Q: The target is toxin Y4kP from Terasakiella, or possibly one domain of it: MQIIWLSSAQNDLRLIRDYIFTENPQAAKKVALRLLDKTKMLADMPEMGRSGRVNGTKELVFQDIPFIVVYQLTTEHIEVLRILHTSQKWPDEF

The binder is a nanobody, with this starting sequence: QVQLVESGGGLVQVGGSLRLSCVVSGSTFAMYPVGWYRQAPGKRREMVADIAMFGRAEYAGSVKGRFTISRDNAKKTSYLQMNNVKPEDTGVYYCRLRSKNSYWGQGTQVTVSS

The two are predicted to dock like this:
Amino acid sequence: MQIIWLSSAQNDLRLIRDYIFTENPQAAKKVALRLLDKTKMLADMPEMGRSGRVNGTKELVFQDIPFIVVYQLTTEHIEVLRILHTSQKWPDEF
Amino acid sequence: QVQLVESGGGLVQVGGSLRLSCVVSGSTFAMYPVGWYRQAPGKRREMVADIAMFGRAEYAGSVKGRFTISRDNAKKTSYLQMNNVKPEDTGVYYCRLRSKNSYWGQGTQVTVSS
């Protein structure tokens, strides 16, 4: 199943990476790869995320980093909507 | 192993200023919120200020407008700038890294004298 990263999710990833990079470039790379690698698993397991807080979305949860990948399924592909910090307030809709 | 070390405490006169520092090691500092808490003798530890990953800060009502929390990710350090201090600001100040497990420093004493 094809994975499409919306510009909002691409921007979230870039911001997270760049912010961590000022402290530790190796940690920034590790976090970015962790997010990408788990999201790639959706191609084979599109239902692996939990039901999202926003109706119609699913969430990839991580046990080792404080981020959540928000995505949705269509009949044809997977749309990655956002990468949010676990301490953020969540919007009512995306 | 995550370690937090507070510094900058001491004696300060009413109306004066003091800057506390919290240096964090053993964790990726930048991606976790940092909080400052204080505990006066016989009282519960209370939140003073909190700063999120991207810099949004929150304050207890009792210190709003007088204290400023900040963070420097390159130095893995949070600062608490305390201005116009009052006697009720006396206590031990702790920093906290709000990762999956909360990590605390050992505290730094602030004493406000008249």

With residues numbered sequentially along each chain, where do the two meet?

A: Mainly at a hydrophobic patch on the target, formed by helical residues Leu15, Ile16, Tyr19, Ile20 and Val31 together with Pro66, Phe67 and His85. The nanobody covers it with Met31 from CDR1 and Met53 and Phe54 from CDR2. Nearby, the target's Glu23 hydrogen-bonds to the CDR1 backbone and forms a salt bridge with framework Lys76.

All structures and binding changes here are a model's predictions, not observations. Each nanobody mutant is compared with the reference, the best design so far.

Q: What does P33R do? This CDR1 proline rests against target His85.

A: The mutant scores below the reference, and the model cannot place it reliably. Proline restricts the backbone, so a long, flexible arginine may unsettle the loop.

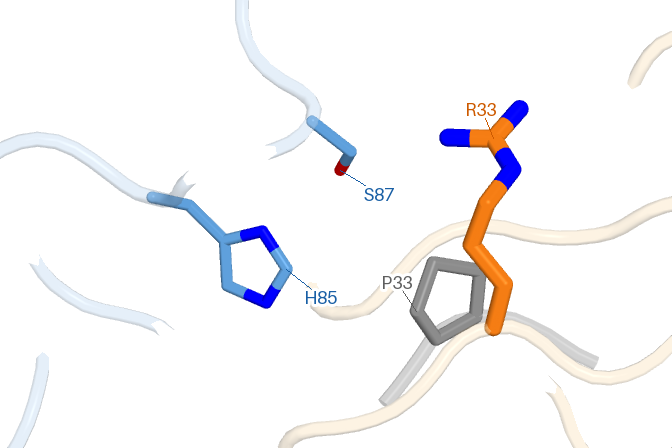
P33R near target His85 and Ser87, with the old side chain gray, the new one orange and target residues blue. The close-ups each come from a single predicted structure, whose polar contacts are dashed; some don't hold up in repeat predictions, and the text doesn't count them.

Q: What about F29V, M31I and M53E together? Phe29's backbone bonds to target Glu23, while the methionines cover target Ile20, Phe67 and their neighbors.

A: The calculation strongly disfavors them and finds no dependable pose. Burying glutamate in a hydrophobic patch is a plausible cost, but the three effects cannot be separated.

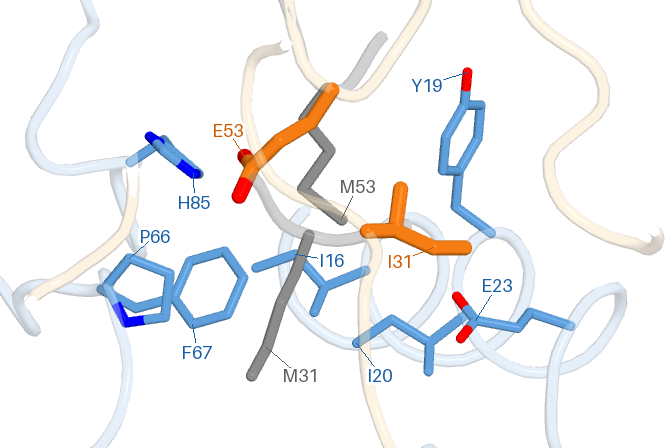
M31I and M53E laid onto the reference pose, near target Ile20, Phe67 and His85.

Q: And A52Y? This CDR2 alanine has no steady contact with the target.

A: It comes out ahead in the prediction and becomes the reference. Tyr52 packs against target Ser87, probably filling space that alanine cannot reach. Binder Ala30 gains contact with target Tyr19, whose hydrogen bond to the binder backbone shifts from Met53 to Phe54, while Pro33 eases off target His85.

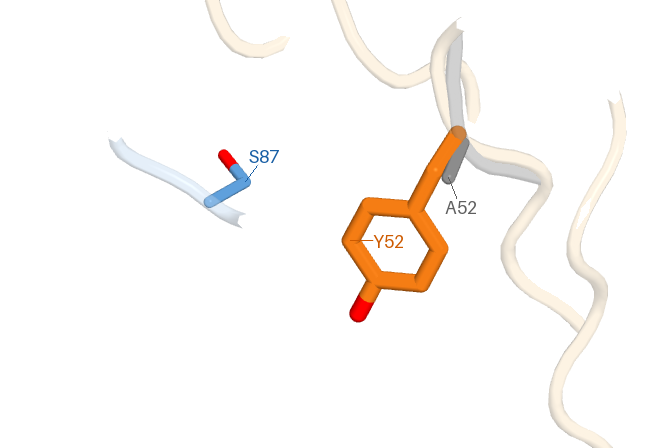
A52Y beside target Ser87.

Q: In CDR2, Phe54 lies against target Leu15, Ile16 and Tyr19. How does F54W fare?

A: It is expected to hurt. Tryptophan keeps those partners and reaches target Gln88, but the backbone bond to Tyr19 goes, and binder Ala30 and Met53 lose target Ile20. The larger ring may push its neighbors out of place.

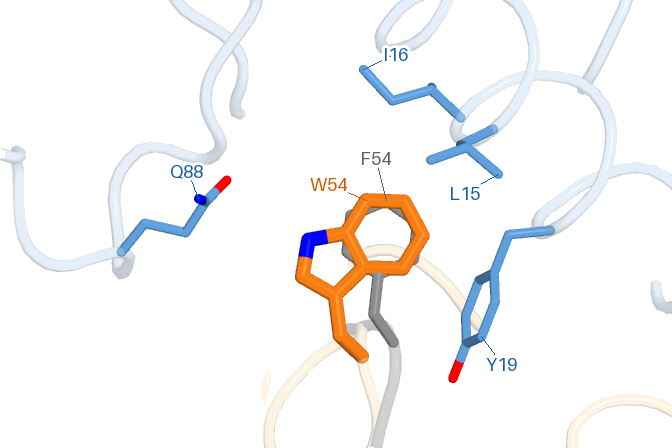
F54W among target Leu15, Ile16, Tyr19 and Gln88.

Q: What if Y52I replaces the ring that meets target Ser87?

A: The mutant falls behind in the prediction. Isoleucine only grazes target Tyr19 and Ser87, and binder Ala30 loses target Ile20. A shorter, branched side chain seems to fill this space less well.

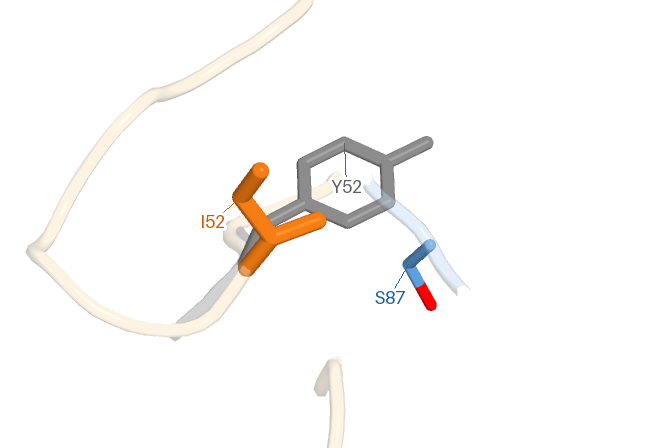
Y52I beside target Ser87.

Q: Pro33 now only brushes target His85 and Ser87. What happens with P33N?

A: It scores far below the reference, even though Asn33 hydrogen-bonds to target Ser87. The contacts do not explain that. Since arginine also loses here, proline's value may lie in shaping CDR1.

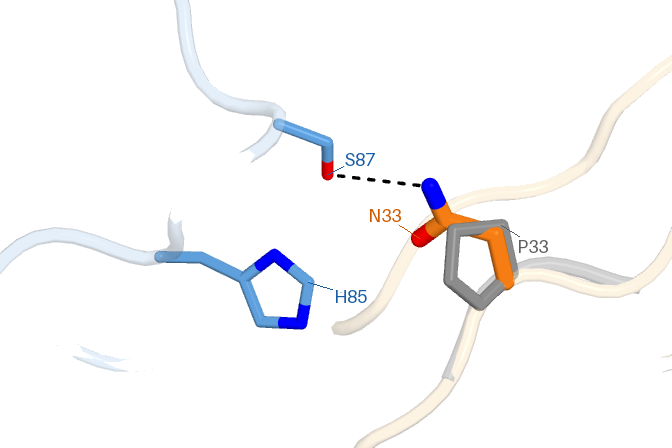
P33N near target His85 and Ser87.

Q: How about T28K? This CDR1 threonine lightly touches target Ile20, Glu23 and Ala27.

A: By the model, it is less likely to bind. Lysine merely skims target Glu23 and Asp64, while binder Lys76 loses its salt bridge and Ala30 loses target Ile20. Placing a positive charge near acidic residues appears insufficient.

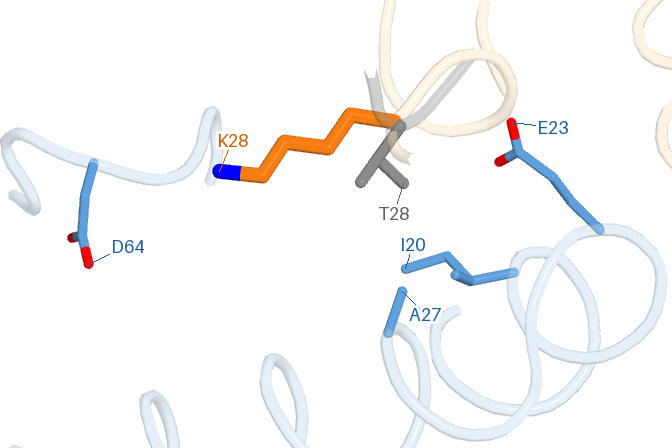
T28K near target Ile20, Glu23, Ala27 and Asp64.

Q: F54Y adds a hydroxyl to the ring on target Leu15, Ile16 and Tyr19. What follows?

A: The calculation disfavors it. Tyr54 loses target Ile16 and the backbone bond to Tyr19. As with tryptophan, the extra size and polarity may be a poor match for this patch.

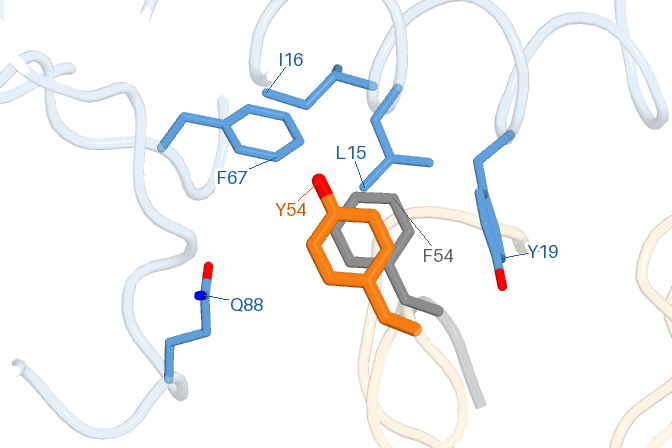
F54Y among target Leu15, Ile16 and Tyr19.

Q: And Y32L, where the CDR1 tyrosine packs against target Pro66?

A: It comes out far behind in the prediction, with no trustworthy placement. Aromatic rings stack well on proline, and leucine probably cannot supply that flat surface.

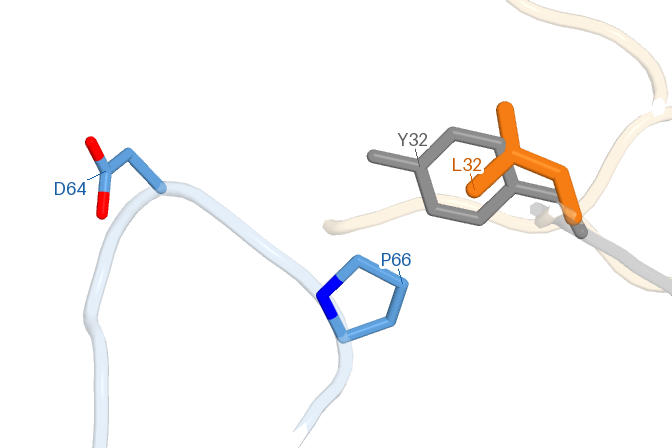
Y32L near target Asp64 and Pro66.

Q: Gly55 in CDR2 makes only glancing contact with target Tyr19. What does G55D do?

A: It is expected to help, and joins Tyr52 in the reference. Asp55 packs against target Tyr19 and hydrogen-bonds to it, while binder Phe54 gives up its backbone bond there. A short polar side chain seems to suit a tyrosine, which offers both a ring and a hydroxyl.

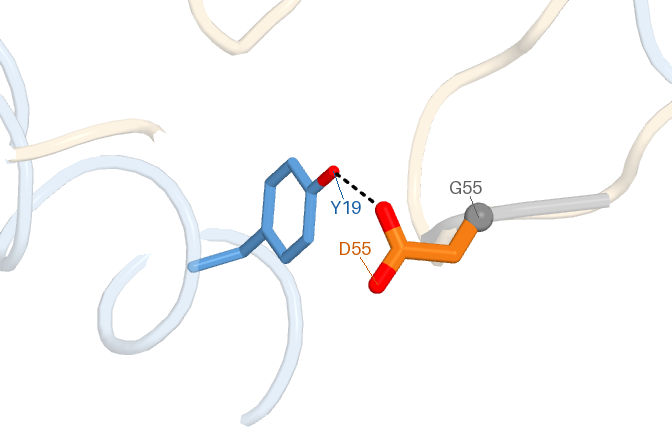
G55D beside target Tyr19.

Q: How do M31F, Y32T and D55N combine? The old residues meet the target's hydrophobic patch, Pro66 and Tyr19, respectively.

A: They score well below the reference and leave the pose uncertain. Removing the Tyr32 ring is a suspect, given Y32L, and a rigid phenylalanine may not fit where methionine bends. No single mutation can be blamed.

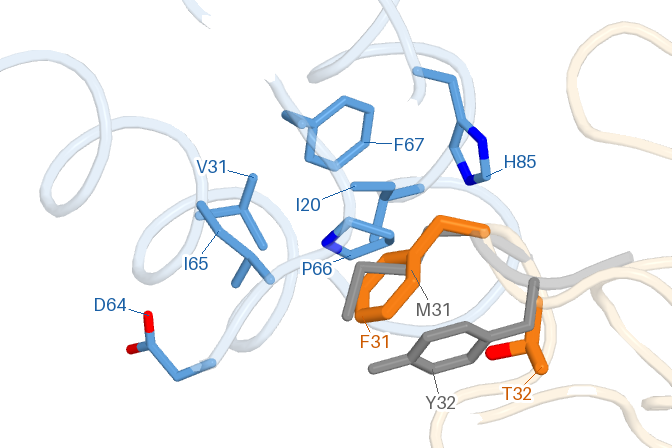
M31F and Y32T near target Ile20, Val31, Pro66 and Phe67.

Q: What about S27A, Y52I and R98N? Ser27 grazes target Glu23, Tyr52 meets target Ser87, and Arg98 in CDR3 has no steady partner.

A: This mutant is much less likely to bind, by the model. Yet the contacts hardly change, with Ile52 still on target Ser87, so they do not explain the drop. Y52I loses on its own and may contribute.

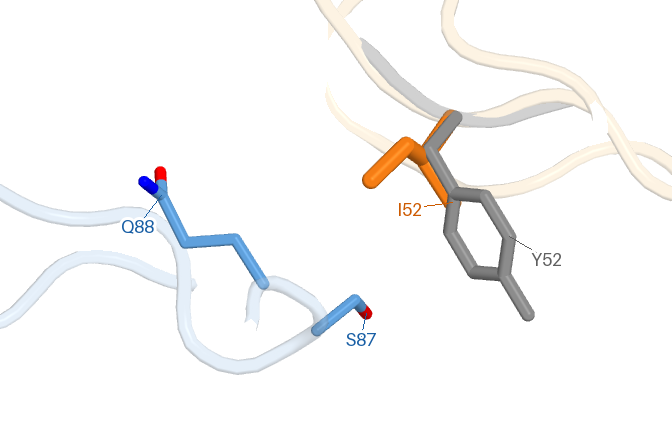
Y52I near target Ser87 and Gln88.

Q: And Y32R, F54H and R56S? Tyr32 sits on target Pro66, Phe54 on the target helix, and Arg56 skims target Ser87 and Gln88.

A: The set is heavily disfavored by the calculation, and no reliable complex emerges. Making two packing residues more polar is a likely cost, though each mutation's share is unknown.

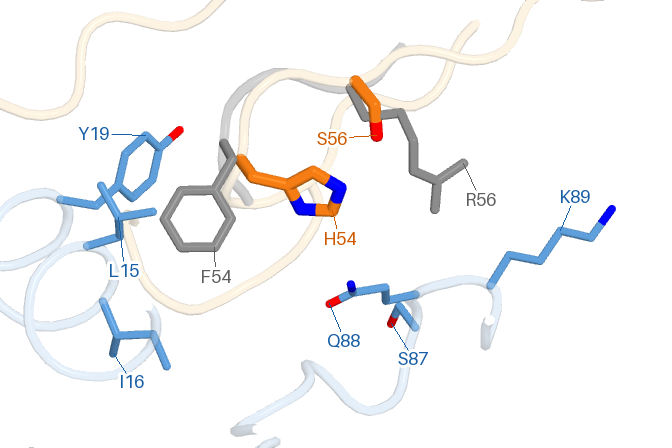
F54H and R56S laid onto the reference pose, near target Leu15, Ile16, Tyr19 and Gln88.

Q: Asn101 in CDR3 has no lasting contact with the target. What does N101G change?

A: It scores about level with the reference, which stays. Glycine also finds no partner, and renewed contact between binder Pro33 and target His85 brings no evident benefit.

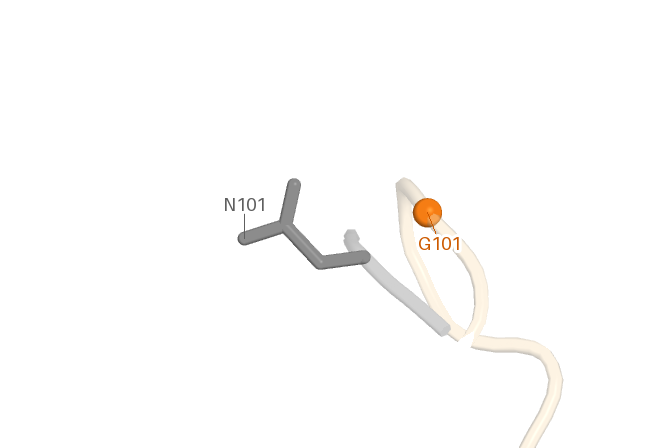
N101G, with no target residue close enough to draw.

Q: And E58D, at a CDR2 position that also lacks a steady partner?

A: The prediction is essentially unchanged, so Glu58 remains. Aspartate keeps the charge and likewise stays clear of the target, which probably explains the tie.

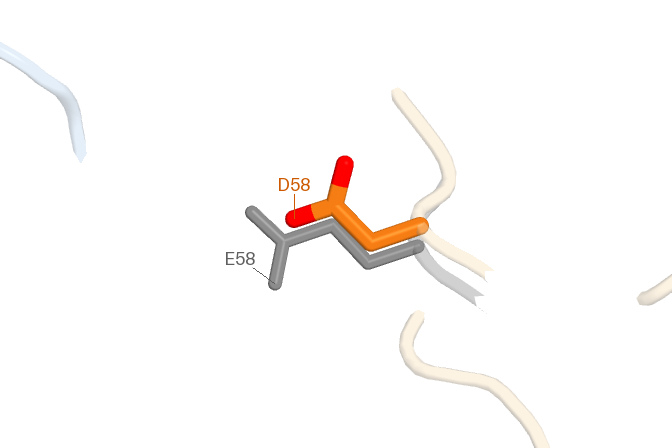
E58D, with no target residue near enough to show.

Q: What of A30V, M31N and Y52L? Ala30 nestles against target Tyr19, Ile20 and Glu23, Met31 covers the patch, and Tyr52 meets target Ser87.

A: Together they are expected to hurt greatly, and the model settles on no convincing pose. Valine may crowd a tight spot, asparagine gives up hydrophobic reach, and leucine lacks the ring. Any of these could matter.

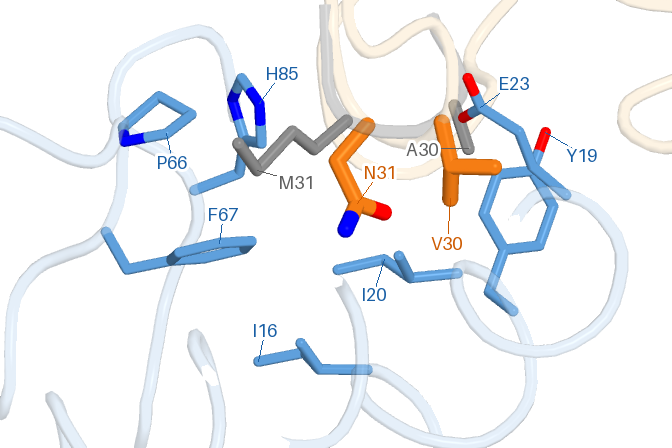
M31N and A30V laid onto the reference pose, near target Tyr19, Ile20, Glu23 and Phe67.

Q: Asp55 both packs on and hydrogen-bonds to target Tyr19. How does D55F compare?

A: It ends up behind in the prediction. Phe55 still packs there, but its side chain cannot hydrogen-bond. Binder Ala30 and Asn73 gain bonds to Tyr19 while each loses some packing. With glycine also trailing aspartate, the polar contact seems to count for more than bulk.

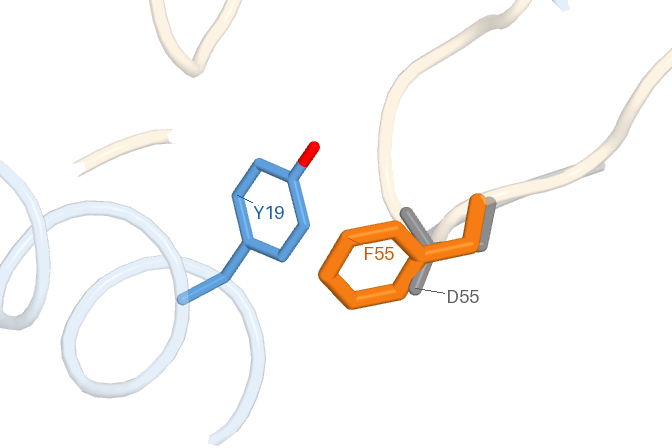
D55F beside target Tyr19.

Q: Phe29 bonds to target Glu23 through its backbone. What happens with F29G?

A: The mutant scores far below the reference, and its placement is unresolved. Glycine keeps the backbone atoms, so the ring probably matters indirectly. In nanobodies, this side chain often tucks inward and anchors CDR1.

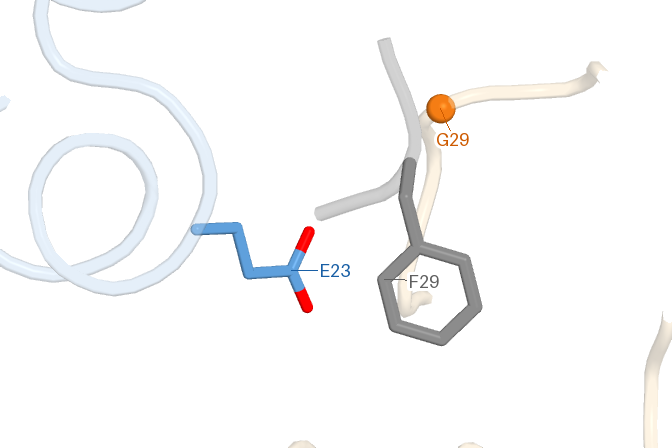
F29G near target Glu23.

Q: What about T28R, S99A and S102D? Thr28 just brushes target Glu23, and the two CDR3 serines have no steady partners.

A: The calculation strongly favors this mutant, making it the reference. Arg28 forms a salt bridge with target Glu23 and packs against target Asn24 and Ala27. Binder Asn73 gains hydrogen bonds to target Tyr19 and Thr22, and Ala74 pairs backbone to backbone with Thr22. Meanwhile, binder Lys76 loses its salt bridge and Ala30 loses target Ile20.

Arginine's broad, flat charged group may engage this site where lysine does not. Ala99 and Asp102 make no steady contacts but could act through loop shape or charge, so Arg28 cannot take sole credit.

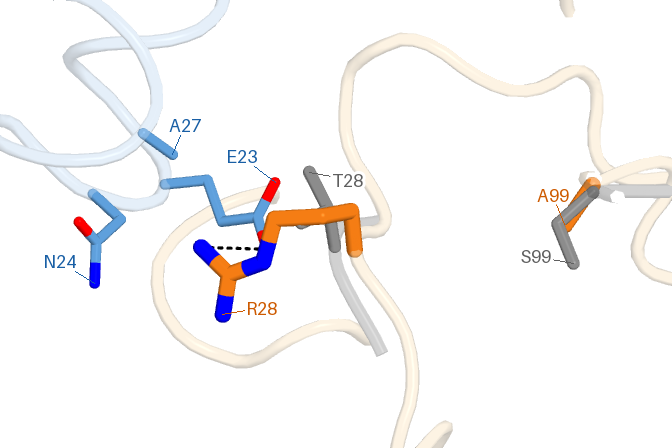
T28R and S99A, with target Glu23, Asn24 and Ala27.

Q: Which design is best overall?

A: That mutant, which carries T28R, A52Y, G55D, S99A and S102D. It scores far above the start, with a confidently predicted interface.

Its sequence is: QVQLVESGGGLVQVGGSLRLSCVVSGSRFAMYPVGWYRQAPGKRREMVADIYMFDRAEYAGSVKGRFTISRDNAKKTSYLQMNNVKPEDTGVYYCRLRAKNDYWGQGTQVTVSS

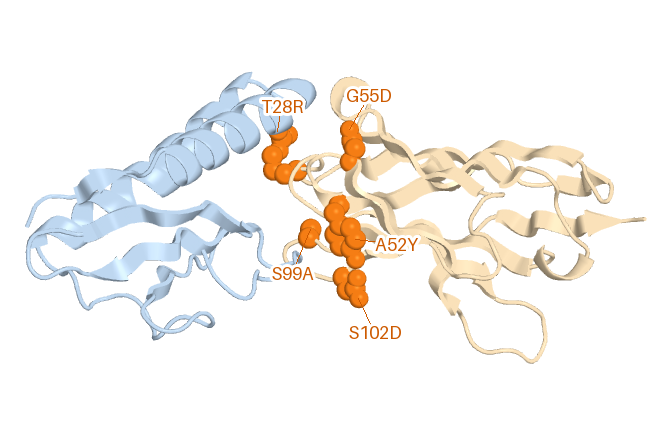
The final complex, with the target pale blue, the binder pale orange and side chains that differ from the start as orange spheres.

Q: So what does this target want from a binder?

A: The predictions favor a hydrophobic center, with the binder's Met31 and Met53 over target Ile20 and Phe67, and Phe54 on target Leu15, Ile16 and Tyr19. The methionines are only changed alongside other residues, so their importance is inferred. Tyrosines suit binder positions 32 and 52, against target Pro66 and Ser87, while Phe29 and Pro33 probably hold CDR1 in shape.

Around the rim, they favor well-placed polar groups: binder Asp55 on target Tyr19, Asn73 on target Tyr19 and Thr22, and the CDR1 backbone on target Glu23. Arg28 also pairs with Glu23, though its support comes only in combination with Ala99 and Asp102.

By the model, a design should avoid larger or more polar rings at binder position 54, losing the rings at 29, 32 or 52, and replacing Pro33. Lysine at 28, phenylalanine at 55 and the combinations that make the hydrophobic center more polar are also disfavored.